A nanobody against a DUF3244 domain-containing protein

An isoleucine on one strand of the target offered a binder two things: a backbone to hydrogen-bond with and a nonpolar side chain to lean on. The target was the DUF3244 domain-containing protein of Acanthoscelides obtectus, and the binder a 122-residue nanobody. Every structure and effect described here was computed, not measured.

Target sequence: MDLNKINEIAATGHTSKPKKNLYELPLNQYQTVFSLRIVQGRFGQVPLVELQNFIVFLPGRATEVIIENLENFTPGRYAIAYTGSEASSFEDNQVHHFKLKDLHE

Starting nanobody: QLQLVESGGGLVQAGGSLRLSCTASGFTLIMGWFRQGPGKEREFVASIISSTGKTYYADSVKGRFTISRDNAKNTLYLQMNSLKSEDTAVYYCATGNELRPGRGSPEYYDYWGKGTRVTVSS

Modelled complex:
Amino acid sequence: MDLNKINEIAATGHTSKPKKNLYELPLNQYQTVFSLRIVQGRFGQVPLVELQNFIVFLPGRATEVIIENLENFTPGRYAIAYTGSEASSFEDNQVHHFKLKDLHE
Amino acid sequence: QLQLVESGGGLVQAGGSLRLSCTASGFTLIMGWFRQGPGKEREFVASIISSTGKTYYADSVKGRFTISRDNAKNTLYLQMNSLKSEDTAVYYCATGNELRPGRGSPEYYDYWGKGTRVTVSS
């Protein structure tokens, strides 16, 4: 039994929802966003959204724009969809895209 | 485990200036200053986002106080000018490991210093 891993999980933040990758979300299907925050990731600060059953990390390139708009966020007002990917010229990487929409519009 | 060390408080005459400092012993995403005056609840003063340098101020201190940060030293400053008697309070440094909406809300800050007293005499 890996006690360090168990204790690390027990000490993590206040969400217990499992992680899902952005590209694992159904294409072009909007899901309600219940929380939005910025956390420290391995390669810098990244956005984290909470959906009904999962948490999802967003691409780091969105971090600064999300920080600029963070105080305008209202739980349950917005939805997110995965909108596909395109190839990057760097190391076979994929660039994944997403779209937010205001459910009140 | 994260430790916050405030300094720079003291007694100053109205119209005077003080500079508060706060050094964090670890990683922070947002840092801020709160204060608690006699018989009052703790209130937001100012905050700064570490990565962007974007700042926010309570209306009561805008134009008089300036928050800044030395990212290399993980040190937060509060320059307080044109001090008034109503600025008398214990000033607390606070840090958060996540950025959430409502950055003026104390419950979104994870770590707090012990405070430094500022007294503004008439």
């Amino acid at each position: 039994m890996d006690l360090n891993k168990i204790n690390e999980i027990a000490a993590t933040g206040h969400t217990s929802k499992p992680k899902k990758n952005l590209y694992e979300l159904p294409l072009n299907q909007y899901q309600t966003v219940f929380s939005l925050r910025i956390v420290q990731g391995r390669f810098g600060q990244v956005p984290l959204v909470e959906l009904q059953n999962f948490i999802v990390f967003l691409p780091g390139r969105a971090t600064e724009v999300i920080i600029e708009n963070l105080e305008n966020f209202t739980p349950g007002r917005y939805a997110i969809a995965y909108t596909g990917s395109e190839a990057s010229s760097f190391e076979d990487n994929q660039v994944h895209h997403f779209k937010l929409k205001d459910l009140h519009e | 485990q994260l430790q916050l060390v405030e300094s720079g408080g003291g007694l100053v005459q109205a119209g005077g200036s003080l500079r508060l400092s706060c050094t964090a012993s670890g990683f922070t995403l947002i840092m801020g200053w709160f204060r608690q005056g006699p018989g009052k609840e703790r209130e937001f003063v100012a905050s700064i986002i570490s990565s962007t340098g974007k700042t926010y101020y309570a209306d009561s201190v805008k134009g008089r106080f300036t928050i800044s940060r030395d990212n290399a030293k993980n040190t937060l400053y509060l320059q307080m000018n044109s001090l008034k008697s109503e600025d008398t309070a214990v000033y607390y440094c606070a840090t958060g490991n996540e950025l959430r909406p409502g950055r003026g809300s104390p419950e979104y800050y994870d770590y707090w210093g012990k405070g430094t007293r500022v007294t503004v005499s008439s």

Numbering runs sequentially along each chain, without an antibody scheme, and residues belong to the nanobody unless marked as the target's. Initially, Leu99 paired backbones with that isoleucine, target Ile38, while Pro101 rested on target Leu70 and Phe73.

The nanobody bearing arginine 103 to isoleucine and serine 105 to leucine was predicted to stick better than the start, and became the working design. Ile103 gave up a salt bridge to target Glu71 but kept the packing and backbone hydrogen bond, suggesting that the charge was dispensable. Position 105 made no lasting contact in either form.

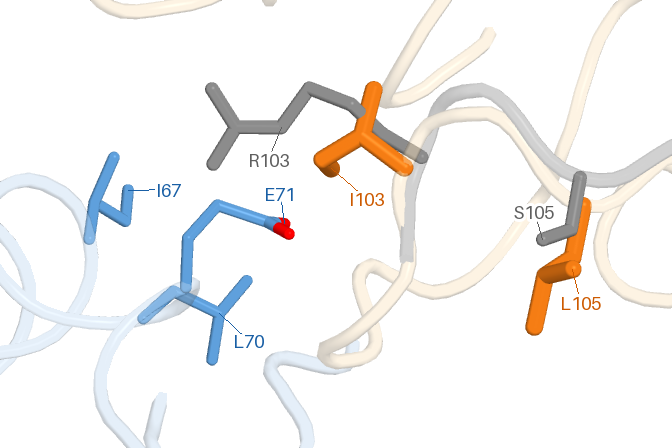
Arginine 103 to isoleucine and serine 105 to leucine, with old side chains gray, new ones orange, and target Ile67, Leu70 and Glu71 blue. Only one of the repeated predictions is pictured each time, with dashes for its possible hydrogen bonds; the text goes by what most predictions agree on, which may be fewer bonds.

What phenylalanine 27 to asparagine and leucine 29 to asparagine did was greatly reduce predicted binding. Leu29 had lain against target Val39 and Gln45, whereas Asn29 only grazed target Gln40 and Gln45. Position 27 lost its faint contacts and the nanobody shifted, plausibly for want of nonpolar packing.

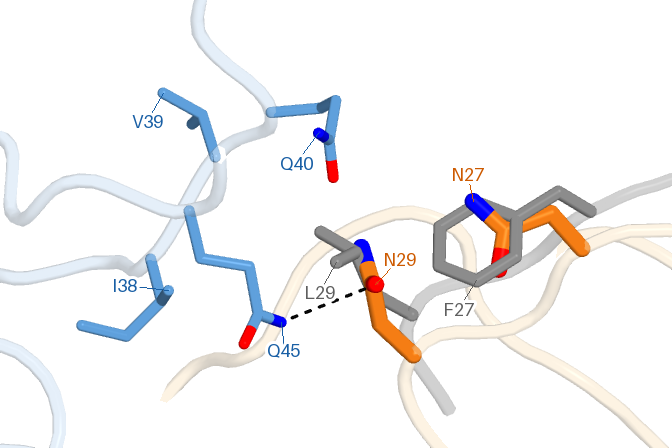
Phenylalanine 27 and leucine 29 to asparagine, near target Val39, Gln40 and Gln45.

Once threonine 52 to valine, isoleucine 103 to valine and proline 106 to glutamate were introduced, modelled binding was about unchanged, and the mutant was set aside. Val52 still met target Ile67, Val103 touched target Glu71 without the backbone hydrogen bond, and position 106 stayed out of contact.

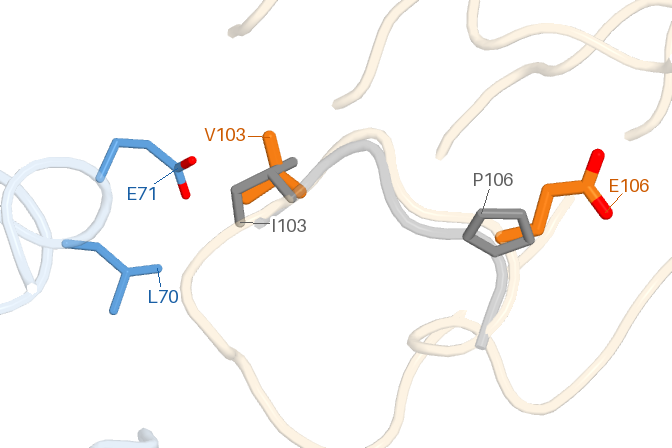
Isoleucine 103 to valine and proline 106 to glutamate, with target Leu70 and Glu71.

The mutant bearing leucine 99 to tryptophan and proline 101 to phenylalanine was predicted to stick far worse than the working design. It could not be placed reliably. The original residues had fitted against target Ile38, Ile67, Leu70 and Phe73, where two large aromatics perhaps lacked room.

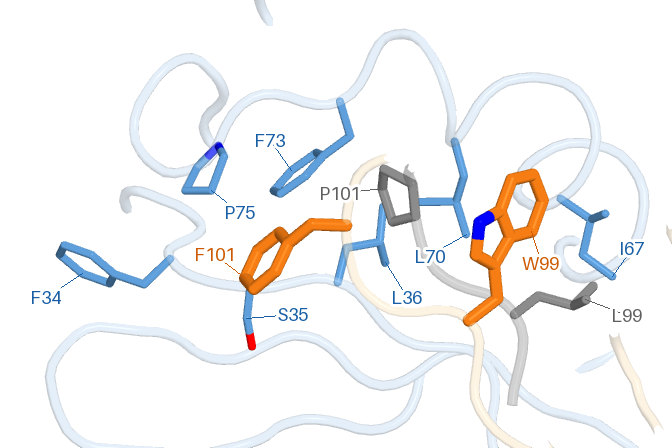
Leucine 99 to tryptophan and proline 101 to phenylalanine, with target Ile67, Leu70 and Phe73.

The effect of isoleucine 49 to leucine and asparagine 97 to aspartate was to reduce predicted binding. Leu49 still met target Ile67, position 97 lost its light touch on the target strand, and Leu99 gained contact with target Leu70. These small changes did not explain the loss.

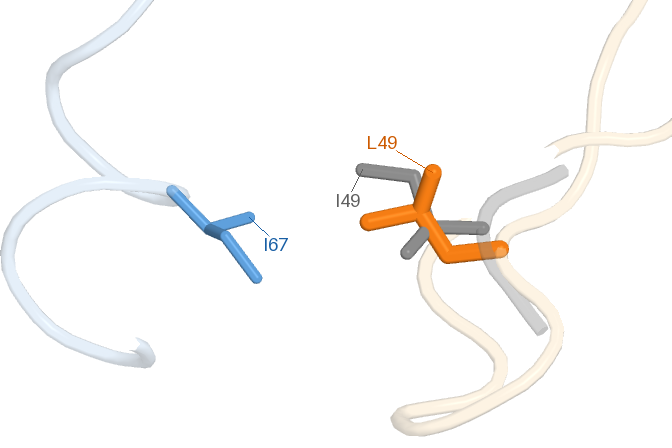
Isoleucine 49 to leucine, beside target Ile67.

With leucine 99 to valine and arginine 100 to tryptophan, the nanobody became a far weaker predicted binder, with no dependable placement. Leu99 had held target Ile38 and Ile67, and Arg100 had lain against target Arg37 despite their like charges. This mutant alone could not separate the two mutations.

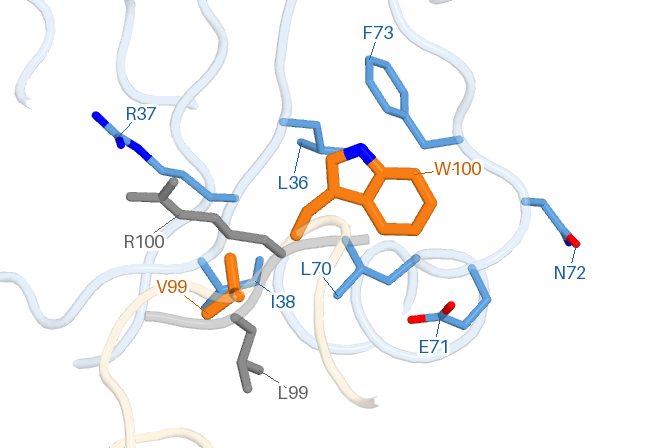
Leucine 99 to valine and arginine 100 to tryptophan, overlaid on the earlier pose near target Arg37 and Ile38.

The nanobody carrying serine 51 to tyrosine, tyrosine 56 to arginine and glycine 102 to alanine was expected to stick less well. Tyr51 replaced a hydrogen bond to target Gln45 with packing, and Arg56 made no steady contact. Positions 102 and 103 both let go of target Glu71, and Lys54 lost its salt bridge to target Glu68. Glycine may have allowed a loop shape that alanine resisted.

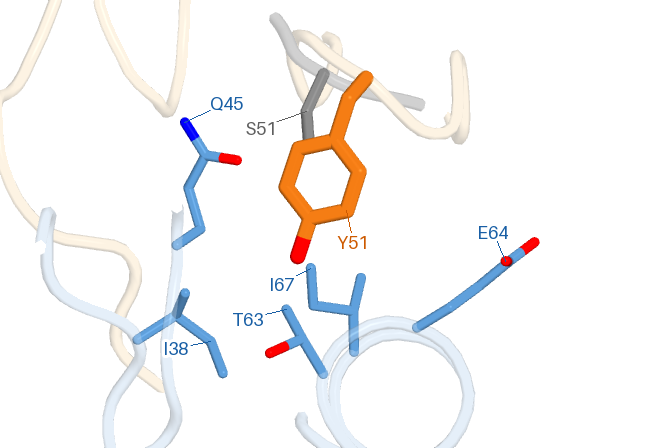
Serine 51 to tyrosine, near target Gln45 and Ile67.

What serine 50 to valine and threonine 52 to valine did was boost predicted binding, and both were carried forward. Position 50 stayed out of contact, Val52 only brushed the target helix, and Lys54 gained a hydrogen bond to the backbone of target Glu68. The benefit may have come indirectly, through loop shape.

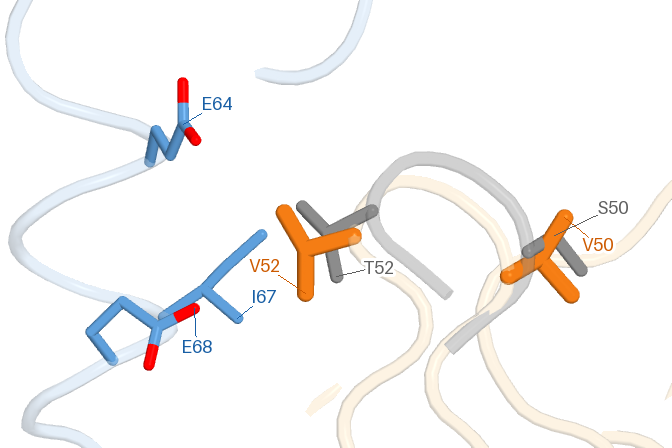
Serine 50 and threonine 52 to valine, with target Glu64, Ile67 and Glu68.

Once leucine 29 to glutamine, serine 51 to arginine and valine 52 to aspartate were introduced, modelled binding became far weaker, and the pose uncertain. Leu29 and Ser51 had both engaged target Gln45. Aspartate near target Glu64 and Glu68 might also have been repelled.

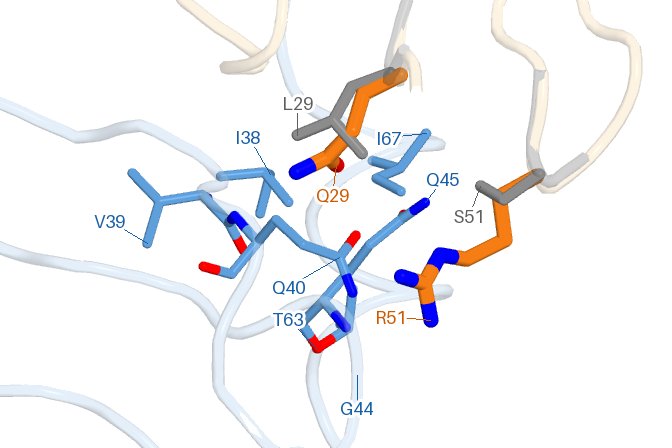
Leucine 29 to glutamine and serine 51 to arginine, overlaid on the earlier pose near target Val39 and Gln45.

The mutant bearing glycine 96 to alanine and leucine 99 to valine was predicted to stick about as well as the working design, and was not kept. Ala96 made no steady contact. The shorter Val99 lost target Ile67 but retained packing and backbone pairing with target Ile38, while Val52 and Lys54 settled against the target helix. This tolerance pointed to Trp100 as the likelier problem in the earlier Val99 mutant.

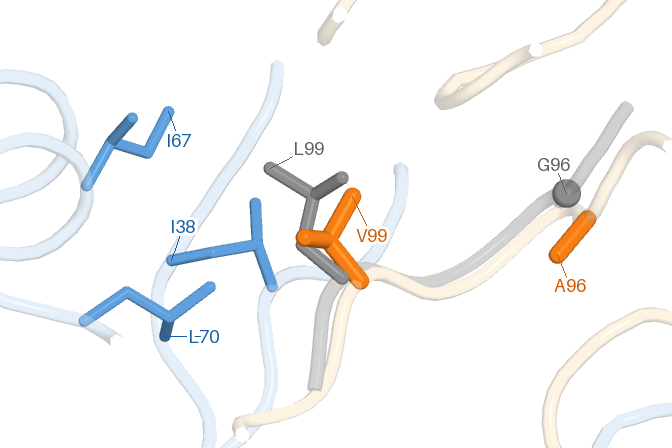
Glycine 96 to alanine and leucine 99 to valine, with target Ile38, Ile67 and Leu70.

Together, leucine 29 to glutamine, asparagine 97 to threonine and glycine 104 to serine reduced predicted binding. Gln29 gained hydrogen bonds to target Gln45 and the backbone of target Ile38, but left target Val39. Thr97 and Ser104 made no lasting contact, and Glu98 lost packing against target Arg37. The new hydrogen bonds apparently did not repay the losses.

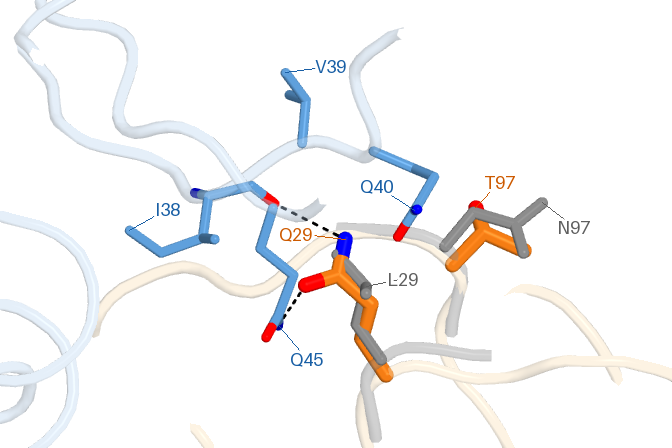
Leucine 29 to glutamine and asparagine 97 to threonine, near target Ile38, Val39 and Gln45.

With leucine 29 to glycine and isoleucine 103 to arginine, the nanobody became a much weaker predicted binder, lacking a trustworthy pose. Glycine removed the side chain that had covered target Val39 and Gln45. That was probably the larger harm, since Arg103 had been accommodated at the start.

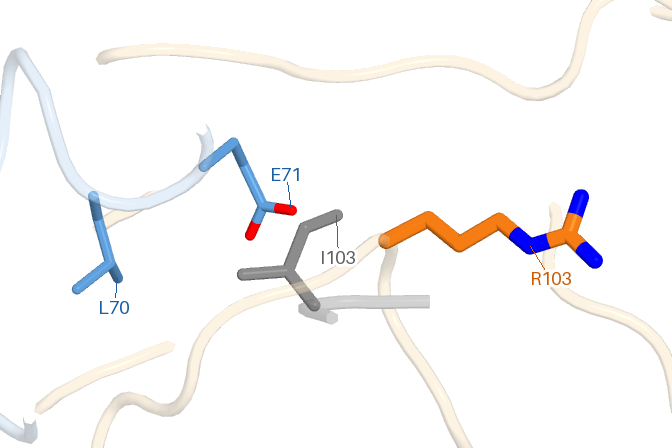
Isoleucine 103 to arginine, overlaid on the earlier pose near target Leu70 and Glu71.

The nanobody bearing serine 51 to asparagine, leucine 99 to valine and tyrosine 108 to asparagine was predicted to stick better, and became the working design. Asn51 lost the hydrogen bond to target Gln45, Val99 held target Ile38, and position 108 remained out of contact. Leu29 gained target Gln40, while Val52 and Lys54 closed on target Ile67, although Lys54 lost its hydrogen bond to the target backbone. No single mutation could be credited.

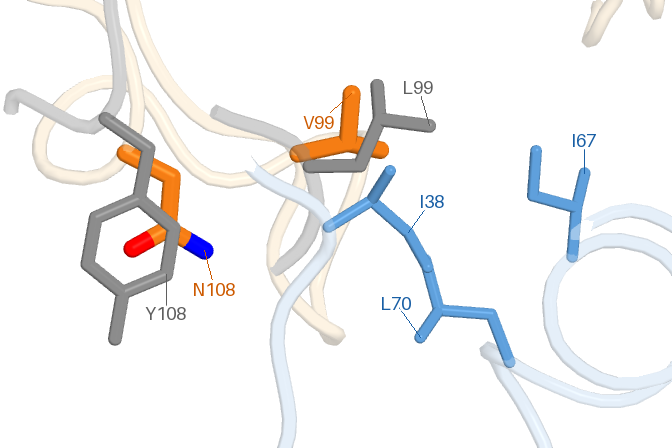
Leucine 99 to valine and tyrosine 108 to asparagine, with target Ile38, Ile67 and Leu70.

What lysine 54 to tyrosine and isoleucine 103 to lysine did was lower computed binding. Tyr54 exchanged a salt bridge with target Glu68 for a hydrogen bond, and Val52 slipped off target Ile67. Lys103 added a salt bridge to target Glu71, which seemingly did not compensate.

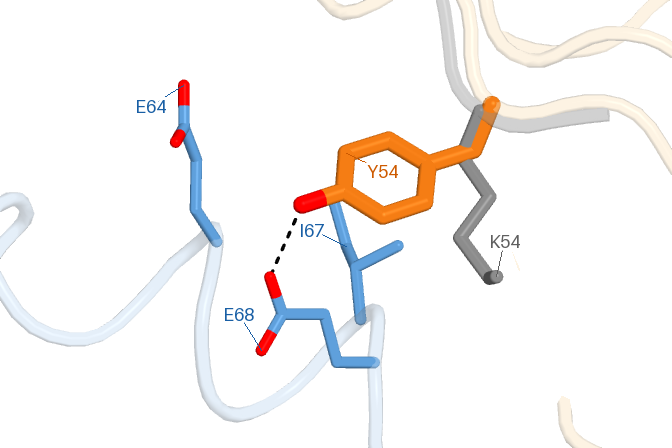
Lysine 54 to tyrosine, beside target Glu64, Ile67 and Glu68.

Once isoleucine 49 to threonine and tyrosine 56 to asparagine were introduced, predicted binding was neither clearly tighter nor weaker, and the working design stayed. Both positions drew back from target Ile67, suggesting that these contacts were secondary. Val52 gained target Glu64, while Leu29 lost target Gln40.

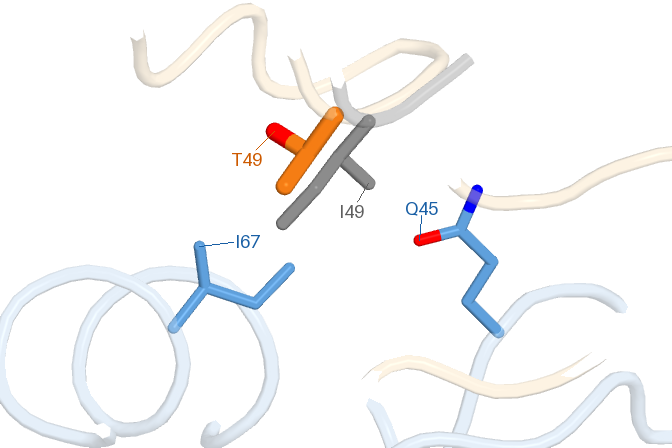
Isoleucine 49 to threonine, near target Gln45 and Ile67.

The mutant carrying valine 52 to asparagine and proline 101 to serine was expected to stick far worse. Asn52 only skimmed target Ile67, and Lys54 lost its packing there. Ser101 hydrogen-bonded to the backbone of target Leu70 but left target Phe73. Polar side chains probably covered this nonpolar surface poorly.

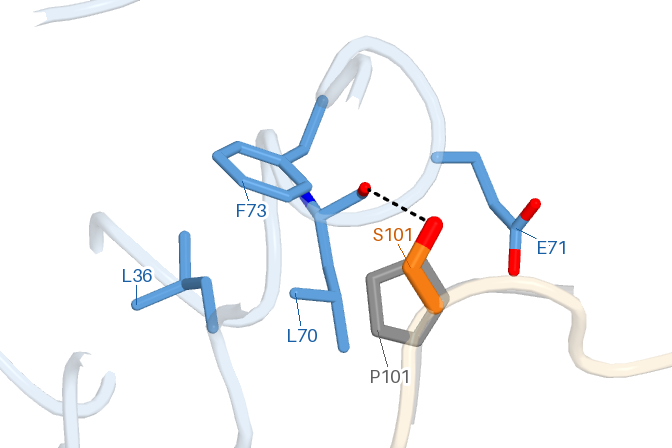
Proline 101 to serine, near target Leu70 and Phe73.

The effect of valine 99 to leucine and isoleucine 103 to arginine, both starting residues, was to reduce predicted binding. Leu99 reached target Ile67 and Leu70, and Arg103 regained its salt bridge to target Glu71. However, Ile49 and Val52 lost target Ile67, and Leu29 lost target Gln40, so local gains appeared to cost fit elsewhere.

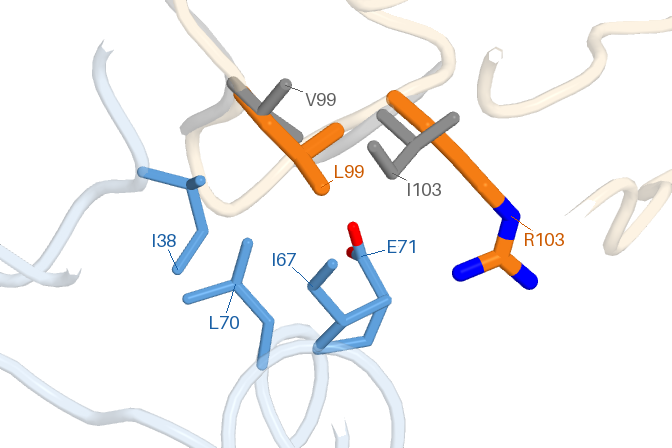
Valine 99 to leucine and isoleucine 103 to arginine, with target Ile38, Ile67, Leu70 and Glu71.

With asparagine 51 to tyrosine and proline 101 to serine, the nanobody became a weaker predicted binder. Position 51 still only grazed target Gln45. Ser101 kept contact with target Leu70 and Phe73 and added hydrogen bonds to their backbones, so the contacts did not explain the decline. Proline's rigidity may have mattered.

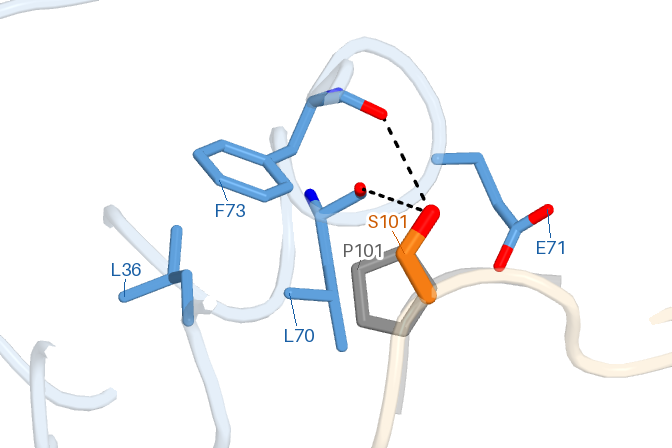
Proline 101 to serine, with target Leu36, Leu70, Glu71 and Phe73.

The best design overall carried Val50, Asn51, Val52, Val99, Ile103, Leu105 and Asn108. It was predicted to bind far better than the start, with a confidently modelled interface.

Final nanobody: QLQLVESGGGLVQAGGSLRLSCTASGFTLIMGWFRQGPGKEREFVASIIVNVGKTYYADSVKGRFTISRDNAKNTLYLQMNSLKSEDTAVYYCATGNEVRPGIGLPENYDYWGKGTRVTVSS

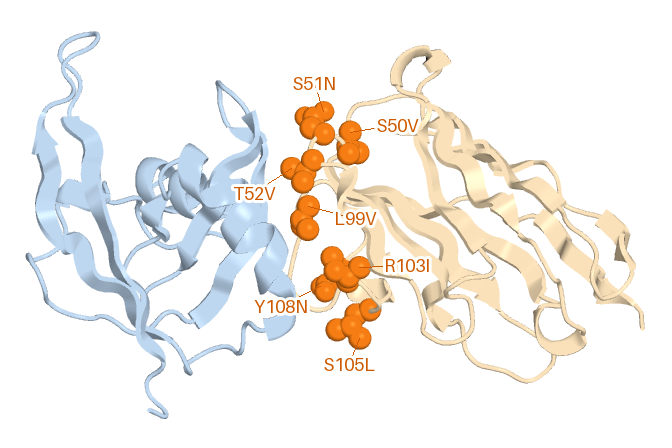
The final complex, with the target pale blue, the nanobody pale orange and side chains that differ from the start as orange spheres.

Along the target strands, the predictions favored leucine at 29 against target Val39, and a modest aliphatic residue at 99, valine in the best design, pairing backbones with target Ile38. Glu98, never varied, supplied a salt bridge to target Arg37. Around the target helix, they favored valine at 52 on target Ile67, lysine at 54 beside target Glu68, proline at 101 on target Leu70 and Phe73, and glycine at 102 with a branched nonpolar residue at 103, where Gly102 and Ile103 held target Glu71 through their backbones.

The predictions disfavored polar residues or glycine at 29, large aromatics at 99 to 101, tyrosine at 51, asparagine or aspartate at 52, serine at 101 and positive charge at 103. These mutations always came with others, so each lesson remained an inference. Across them, an added hydrogen bond or salt bridge seemed a poor trade for well-fitted nonpolar packing.